# Substitutions in a nanobody designed against a maltose acetyltransferase domain-containing protein

The target, a maltose acetyltransferase domain-containing protein from Eubacteriales: MNTLDIMKHPAAYVSGYENTPTEEQNRAKQLCWEYNRTAPNEQEKRRSILQTLLGTCSPMTGIEPDFHCDYGFNIHTHGLAVINYNCVILDTSPVNIDVSR

The starting nanobody (VHH): QVQLVESGGGLVQAGGSLRLSCAASGSISNIIAIGWYRQAPGKQRELVAVISIDGLTDYADSVEGRSTISSDNAKNTVYLQLSSLKPEDTAVYYCNAVKRISAHRRDFIPYWGQGTQVTVSS

The predicted pose of the binder on its target:
């Protein structure tokens, strides 16, 4: 599936029903802001934020701050997943992350 | 150089079980995770299960509750027990090992085995 197919489908674009893009973007902004200000030794808190932010969060997910994304719910990590420093993910459609893929 | 040898695949009836083995050899220091991926015809390769050197595990939703990944560090071997097999589990199963090449940059290299066929008949 490609991004154009999703964007060309009016029911899919509006089919979030009562879940508007602005609400989800503001949620992601808040969670990323909190994530990016957690200390390296606060690993439990970092993990809790990622579990809340990401659509799927593997137990072996590591993200180096600063991190930013549009929504979070379209980001899915599997197995060993590492996102290096200063990454921005524009997850307007599903993104699957796995070091081995 | 890391060598991965899979075994344990084969033909099995639906509802049956299989145990896949992956033996790692060569330059295996700094391997931090070993796991299993599968690829059915016409589909993308997908994670099945993975275990880290620290003992953390992750399973694909499609096999959660009917699979167990484990390691025998003395033999440098990782096992995948699959039970309650379904025809949709039919695929080539690949062992994967991930080696960390730099602590500072979090750089990793994946290594792959040749694959072992699992076929589940109804």
């Amino acid at each position: 599936m490609n991004t154009l197919d999703i964007m060309k489908h009016p029911a899919a674009y509006v089919s979030g029903y009562e879940n508007t893009p602005t609400e989800e973007q503001n949620r992601a902004k808040q969670l990323c802001w909190e994530y990016n200000r957690t200390a390296p030794n606060e690993q439990e808190k970092r993990r809790s934020i990622l579990q809340t932010l990401l659509g799927t969060c593997s137990p072996m997910t590591g993200i180096e701050p600063d991190f930013h994304c549009d929504y979070g719910f379209n980001i899915h990590t599997h197995g060993l997943a590492v996102i290096n420093y200063n990454c921005v993910i524009l997850d307007t459609s599903p993104v699957n992350i796995d070091v081995s893929r | 150089q890391v060598q991965l040898v899979e075994s344990g695949g084969g033909l099995v009836q639906a509802g049956g079980s299989l145990r896949l083995s992956c033996a790692a050899s060569g330059s295996i220091s700094n391997i931090i995770a070993i796991g299993w991926y599968r690829q059915a015809p016409g589909k993308q390769r997908e994670l099945v299960a993975v275990i880290s050197i620290d003992g953390l595990t992750d399973y694909a939703d499609s096999v959660e509750g009917r699979s167990t990944i484990s390691s025998d560090n003395a033999k440098n071997t990782v096992y995948l027990q699959l039970s309650s097999l379904k025809p949709e589990d039919t695929a080539v199963y690949y062992c994967n090992a991930v080696k960390r090449i730099s602590a500072h940059r979090r750089d990793f290299i994946p290594y792959w085995g040749q694959g072992t066929q699992v076929t589940v008949s109804s």

Residues are numbered sequentially along each chain, not by an antibody scheme. All structures and outcomes came from computation, and none was measured experimentally.

The site comprised the target's strand residues H78 and V82 and loop residues S58, P59, M60, E64, G79, L80, N84 and D98 to R101. The nanobody's CDR2 lay over the target's S58 to M60 and G79, its CDR3 reached E64, L80, V82, V99 and S100, and its framework Y37 hydrogen-bonded to the target's D98.

Substitutions are always in the binder. Each variant was built on, and compared with, the best design so far, called the baseline.

## V98→F, R105→N, R106→I and F108→Y

According to the prediction, these substitutions made the binder worse at holding the target. In CDR3, I106 spread over the target's G62 to E64 and V82 but lost arginine's salt bridge to E64. Y108 kept phenylalanine's contacts, F98 additionally reached the target's V99, and position 105 stayed free. Hydrogen bonds from the binder's Y37 and N96 also disappeared, so the added packing may not have repaid the polar losses.

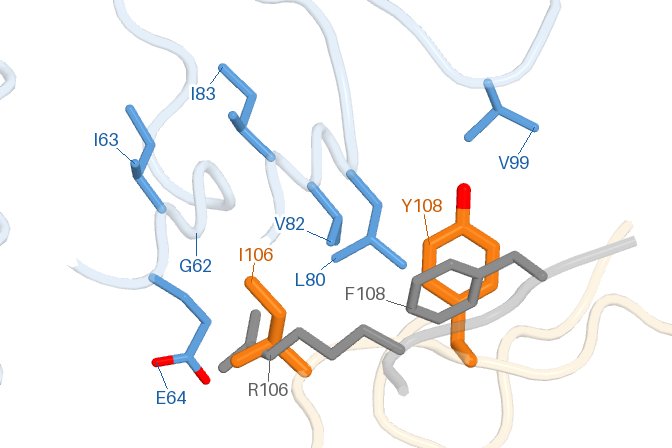
R106→I and F108→Y near the target's E64, L80, V82 and V99, with old side chains gray, new ones orange and target residues blue. Only one of the repeated predictions is pictured each time, with dashes for its possible hydrogen bonds; the text counts only contacts that most of the models share.

## D58→Q and F108→L

For predicted binding, this pair was very harmful, leaving no reliable placement on the target. The binder's D58 had rested against the target's S58, P59 and G79, hydrogen-bonding to the G79 backbone, while F108 had covered L80, V82 and V99. Glutamine might have been too long for that bond, or leucine too small for that hydrophobic patch.

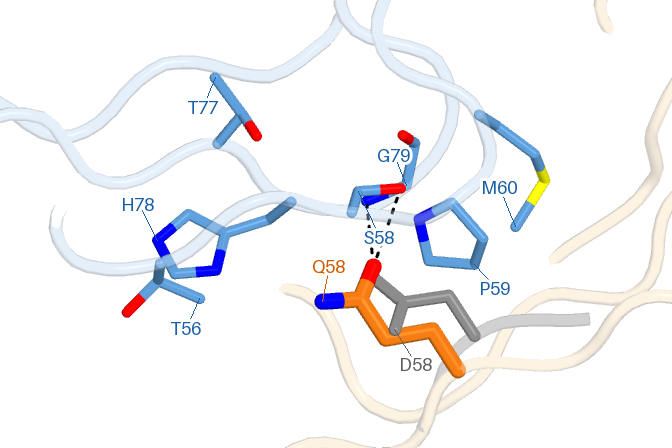
D58→Q near the target's S58, P59, M60 and G79.

## I34→M, A103→P and R106→K

Given these substitutions, the model expected improved binding, and the variant became the baseline. Position 34 in CDR1 and position 103 in CDR3 made no lasting contact before or after. Where R106 had met the target's E64 and V82, K106 lay against N84 and hydrogen-bonded to it through backbone. Proline may have stiffened the loop, but no single substitution could be credited.

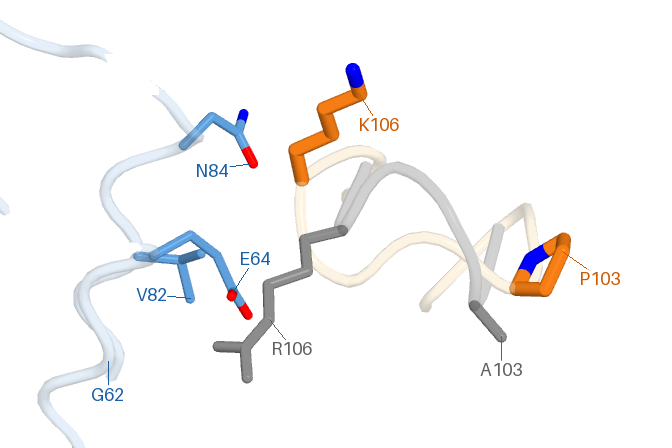
R106→K and A103→P with the target's G62, E64, V82 and N84.

## I32→L, T57→I, R100→L and H104→R

The prediction made this variant better at holding the target, and all its substitutions were carried forward. L32 in CDR1 gave up isoleucine's contact with the target's L80, position 57 still only grazed P59 and M60, and the binder's positions 100 and 104 remained off the interface.

The binder's R105 gained a backbone hydrogen bond to the target's N84. K106 stopped packing there and, in this baseline, met V82 and formed a salt bridge with E64. The benefit may have come indirectly, through loop shape.

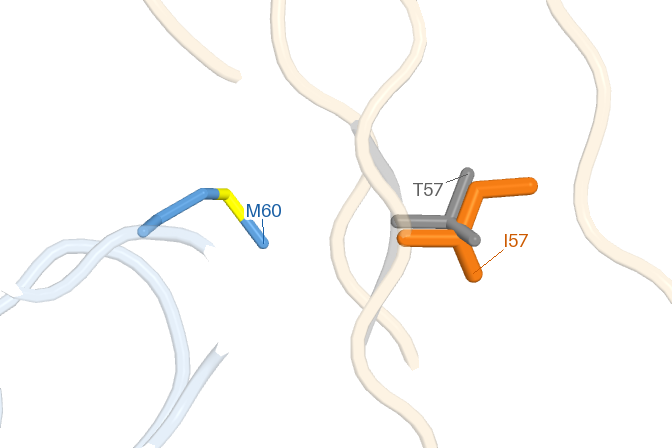
T57→I beside the target's M60.

## L56→Y and V98→W

This pair was very harmful to modelled binding, and no convincing complex emerged. L56 in CDR2 had lain on the target's P59 and M60, and the binder's V98 on L80. Both replacements were large aromatics, which could have crowded surfaces that smaller side chains already covered.

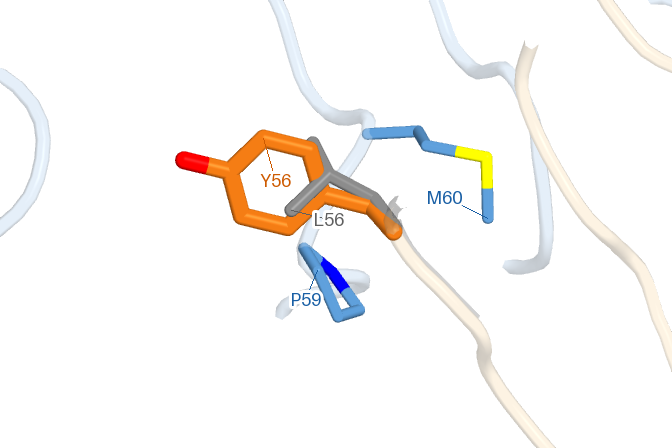
L56→Y near the target's P59 and M60, with the variant overlaid on the baseline pose.

## S52→V, V98→Q, K106→R and P110→T

With these substitutions, expected binding was greatly diminished, and the binder's position became uncertain. The original residues had all touched the target: S52 at M60, V98 at L80, K106 at E64 and V82, and P110 at S100. Arginine had bridged to E64 in the starting design, so the other changes, which altered shape or polarity at close contacts, seemed likelier causes.

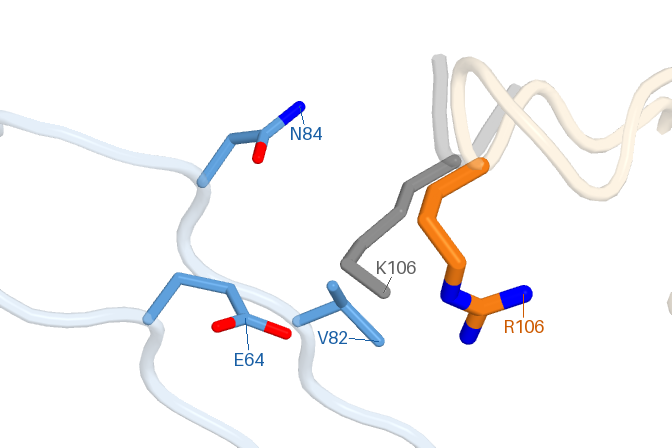
K106→R near the target's E64, V82 and N84, superposed on the baseline pose.

## S52→F and I57→Q

According to the prediction, this pair left the binder far worse at holding the target, with no dependable pose. The binder's I57 had only brushed the target's P59 and M60, whereas S52 sat directly against M60. A phenyl ring may not have fitted in serine's place, although glutamine's share was not isolated.

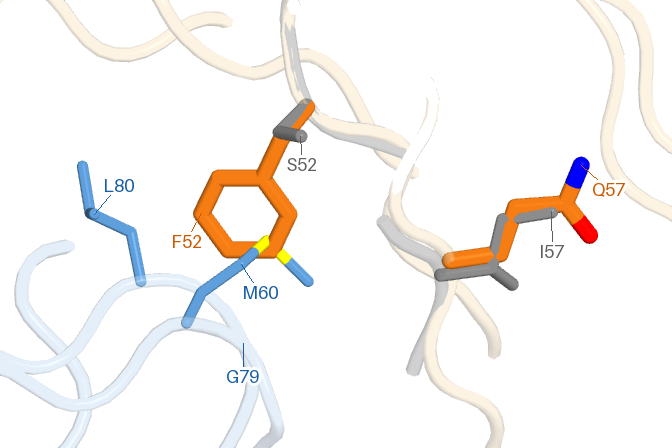
S52→F and I57→Q near the target's M60, G79 and L80, overlaid on the baseline pose.

## L56→I, V98→D, K106→R and F108→Y

For computed binding, this combination was very harmful. Yet I56 still met the target's P59 and M60, R106 kept the E64 salt bridge, and Y108 covered the same patch as phenylalanine. The binder's new D98 stayed on L80, reached V99 and hydrogen-bonded to the target's S100.

These contacts did not explain the loss. One possibility was the cost of taking a charged carboxylate out of water and placing it against hydrophobic residues.

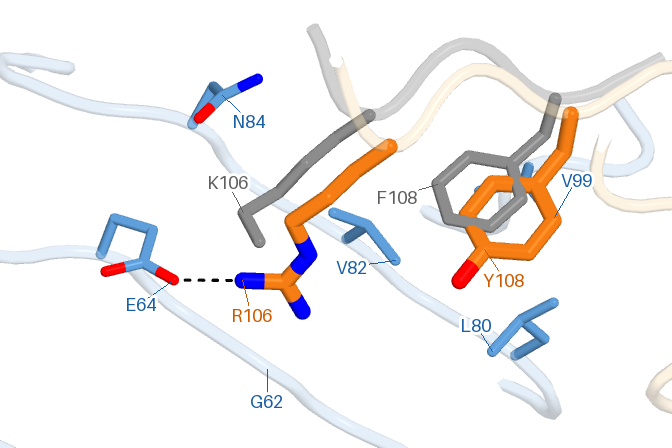
K106→R and F108→Y with the target's E64, L80, V82 and V99.

## V50→I and L56→I

Given these CDR2 substitutions, the model expected essentially unaltered binding, and the baseline stayed. I50 kept valine's contact with the target's M60 but not G79, while I56 matched leucine's contacts. The binder's D58 gained a hydrogen bond to the target's S58, and the binder's V98 reached V99, but S52 left M60 and F108 left V99. Gains and losses apparently balanced.

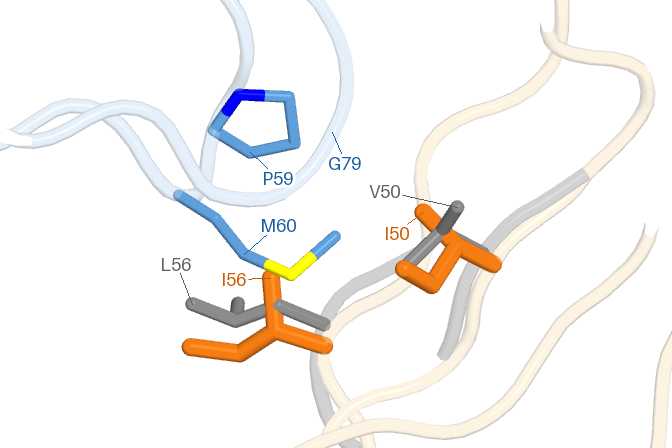
L56→I and V50→I beside the target's P59, M60 and G79.

## V50→L, D58→T and P110→F

These substitutions were predicted to make the binder much worse at holding the target, and it could not be placed with confidence. V50 had fitted against the target's M60 and G79, and P110 against S100, so larger replacements may have clashed. Threonine also removed the binder's D58 carboxylate, possibly costing the hydrogen bond to the G79 backbone.

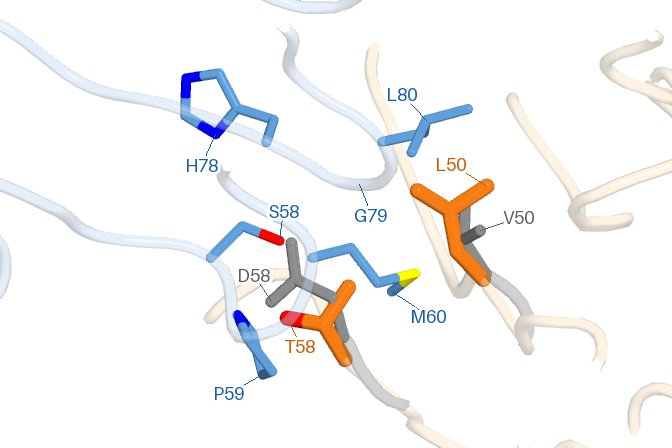
D58→T and V50→L near the target's S58, P59, M60 and G79, superposed on the baseline pose.

## S52→G, L56→I, I57→Q and K106→R

For predicted binding, this set was severely harmful, yielding no trustworthy complex. I56 had been tolerated earlier, and R106 could reach the target's E64. Suspicion therefore fell on CDR2's other changes: glycine removed the side chain that had met the target's M60 and may have loosened the loop, while glutamine made position 57 polar.

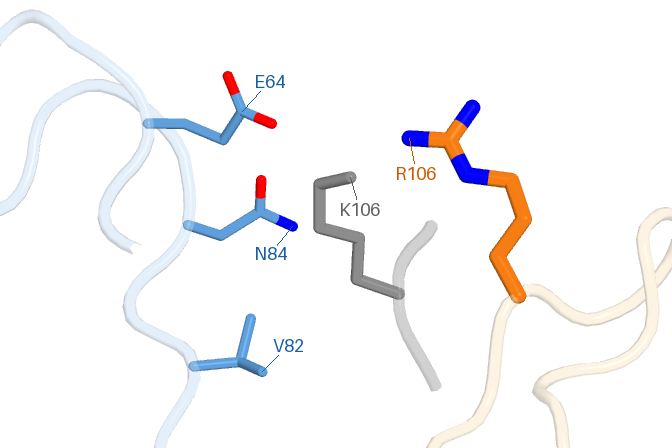
K106→R beside the target's E64, V82 and N84, with the variant placed on the baseline pose.

## S52→R, N96→I, R105→Y and P110→Y

Given these substitutions, the model expected sharply diminished binding and found no secure pose. Isoleucine could not reproduce the side-chain hydrogen bond available to N96, which had bonded to the target's S100. Arginine and tyrosine added bulk where S52 had met M60 and P110 had met S100. R105 had bonded to the target's N84 through backbone, which tyrosine might have preserved.

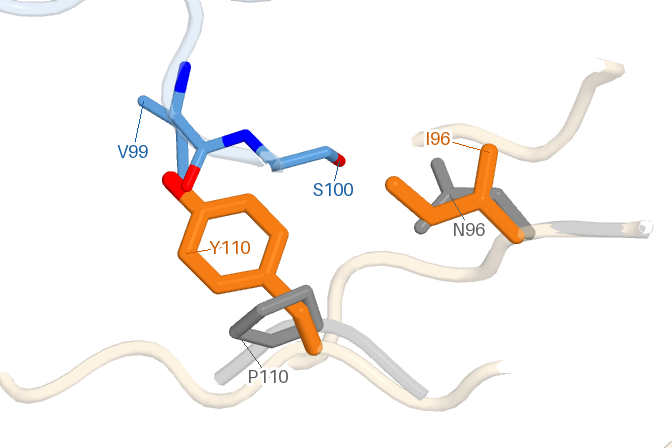
P110→Y and N96→I near the target's V99 and S100, overlaid on the baseline pose.

## S52→G, I57→V and R105→G

According to the prediction, this variant was far worse at holding the target. The binder shifted: G52 left the target's M60 and, like V57, only skimmed P59, while G105 lost the bond to N84. The binder's A33 moved onto P59 and M60, and Y37 traded the target's D98 and S100 for a hydrogen bond to the L80 backbone. The glycines may have made the loops too flexible to keep their original placement.

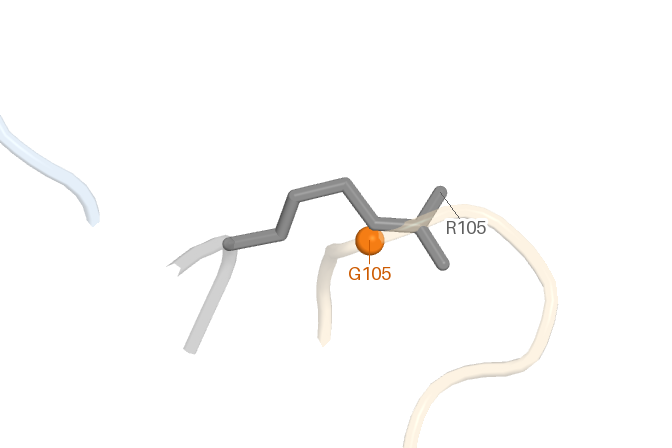
R105→G, with the earlier binder overlaid on the new pose and no target residue near enough to draw.

## V98→T and R105→T

For modelled binding, this pair was beneficial, and it became the baseline. Threonine has nearly valine's shape but carries a hydroxyl, and the binder's T98 stayed on the target's L80 while adding a hydrogen bond to S100. Unlike aspartate, it did so without a charge, which may explain the contrast.

T105 kept the backbone bond to the target's N84, where K106 regained contact, although the binder's W112 left S100. Neither substitution was tested alone.

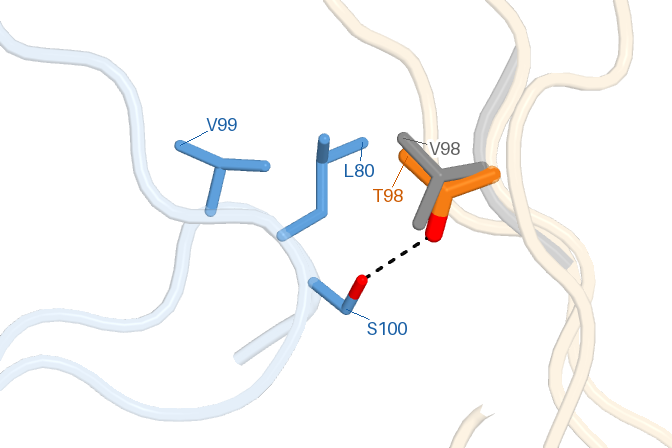
V98→T beside the target's L80, V99 and S100.

## S52→R, L56→F, I57→T and F108→S

With these substitutions, expected binding was heavily diminished, and no credible pose remained. R52 and F56 enlarged side chains that had lain against the target's M60, while T57 restored a starting residue at the interface's edge. S108 removed the ring covering the target's L80, V82 and V99. Crowding in CDR2 or lost packing in CDR3 could have been responsible.

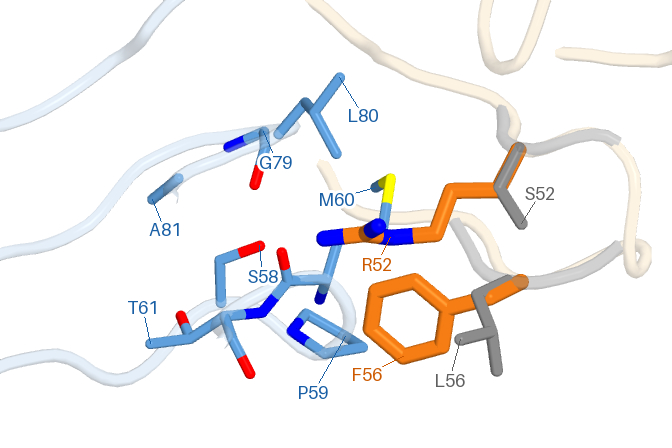
S52→R and L56→F near the target's P59, M60, G79 and L80, superposed on the baseline pose.

## L56→S, T105→I, F108→H and P110→Q

The prediction made this variant much worse at holding the target, without a well-defined complex. Polar side chains replaced L56 on the target's P59 and M60, F108 on L80, V82 and V99, and P110 on S100, plausibly weakening hydrophobic packing across the site. Whether I105 could keep the backbone bond to N84 was unresolved.

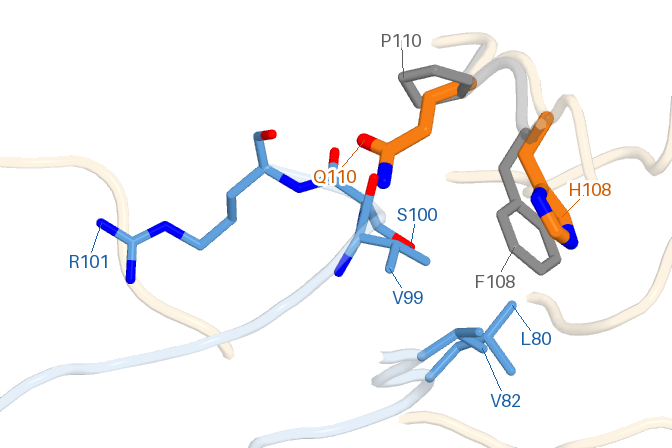
F108→H and P110→Q near the target's L80, V82, V99 and S100, overlaid on the baseline pose.

## The final design and what the target wants

The best design overall was the variant that introduced V98→T and R105→T: QVQLVESGGGLVQAGGSLRLSCAASGSISNILAMGWYRQAPGKQRELVAVISIDGLIDYADSVEGRSTISSDNAKNTVYLQLSSLKPEDTAVYYCNATKLISPRTKDFIPYWGQGTQVTVSS

It also carried I32→L, I34→M, T57→I, R100→L, A103→P, H104→R and R106→K. Its predicted binding was far better than the start's, with a confidently modelled interface.

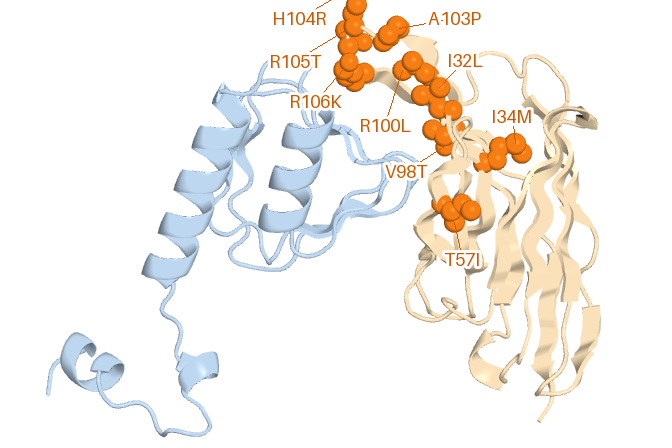
The final complex, with the target pale blue, the binder pale orange and side chains differing from the start as orange spheres.

In CDR2, the predictions favored compact packing around the target's P59, M60 and G79: valine or isoleucine at 50, serine at 52, leucine or isoleucine at 56, and aspartate at 58 to bond with the G79 backbone.

In CDR3, they favored phenylalanine at 108 over the target's L80, V82 and V99, a positive side chain at 106 for E64, proline at 110, and a small, uncharged residue at 98, where threonine could both touch L80 and bond to the target's S100. Position 105 met N84 through backbone. In the framework, Y37 bonded to the target's D98, R45 reached R101 through a backbone hydrogen bond, and L47 rested on H78.

The predictions disfavored variants with bulky or charged residues at the binder's position 98, glycine at 52 or 105, or any tested replacement of S52, D58, F108 or P110. Because substitutions always came in groups, these preferences remained inferences about individual positions.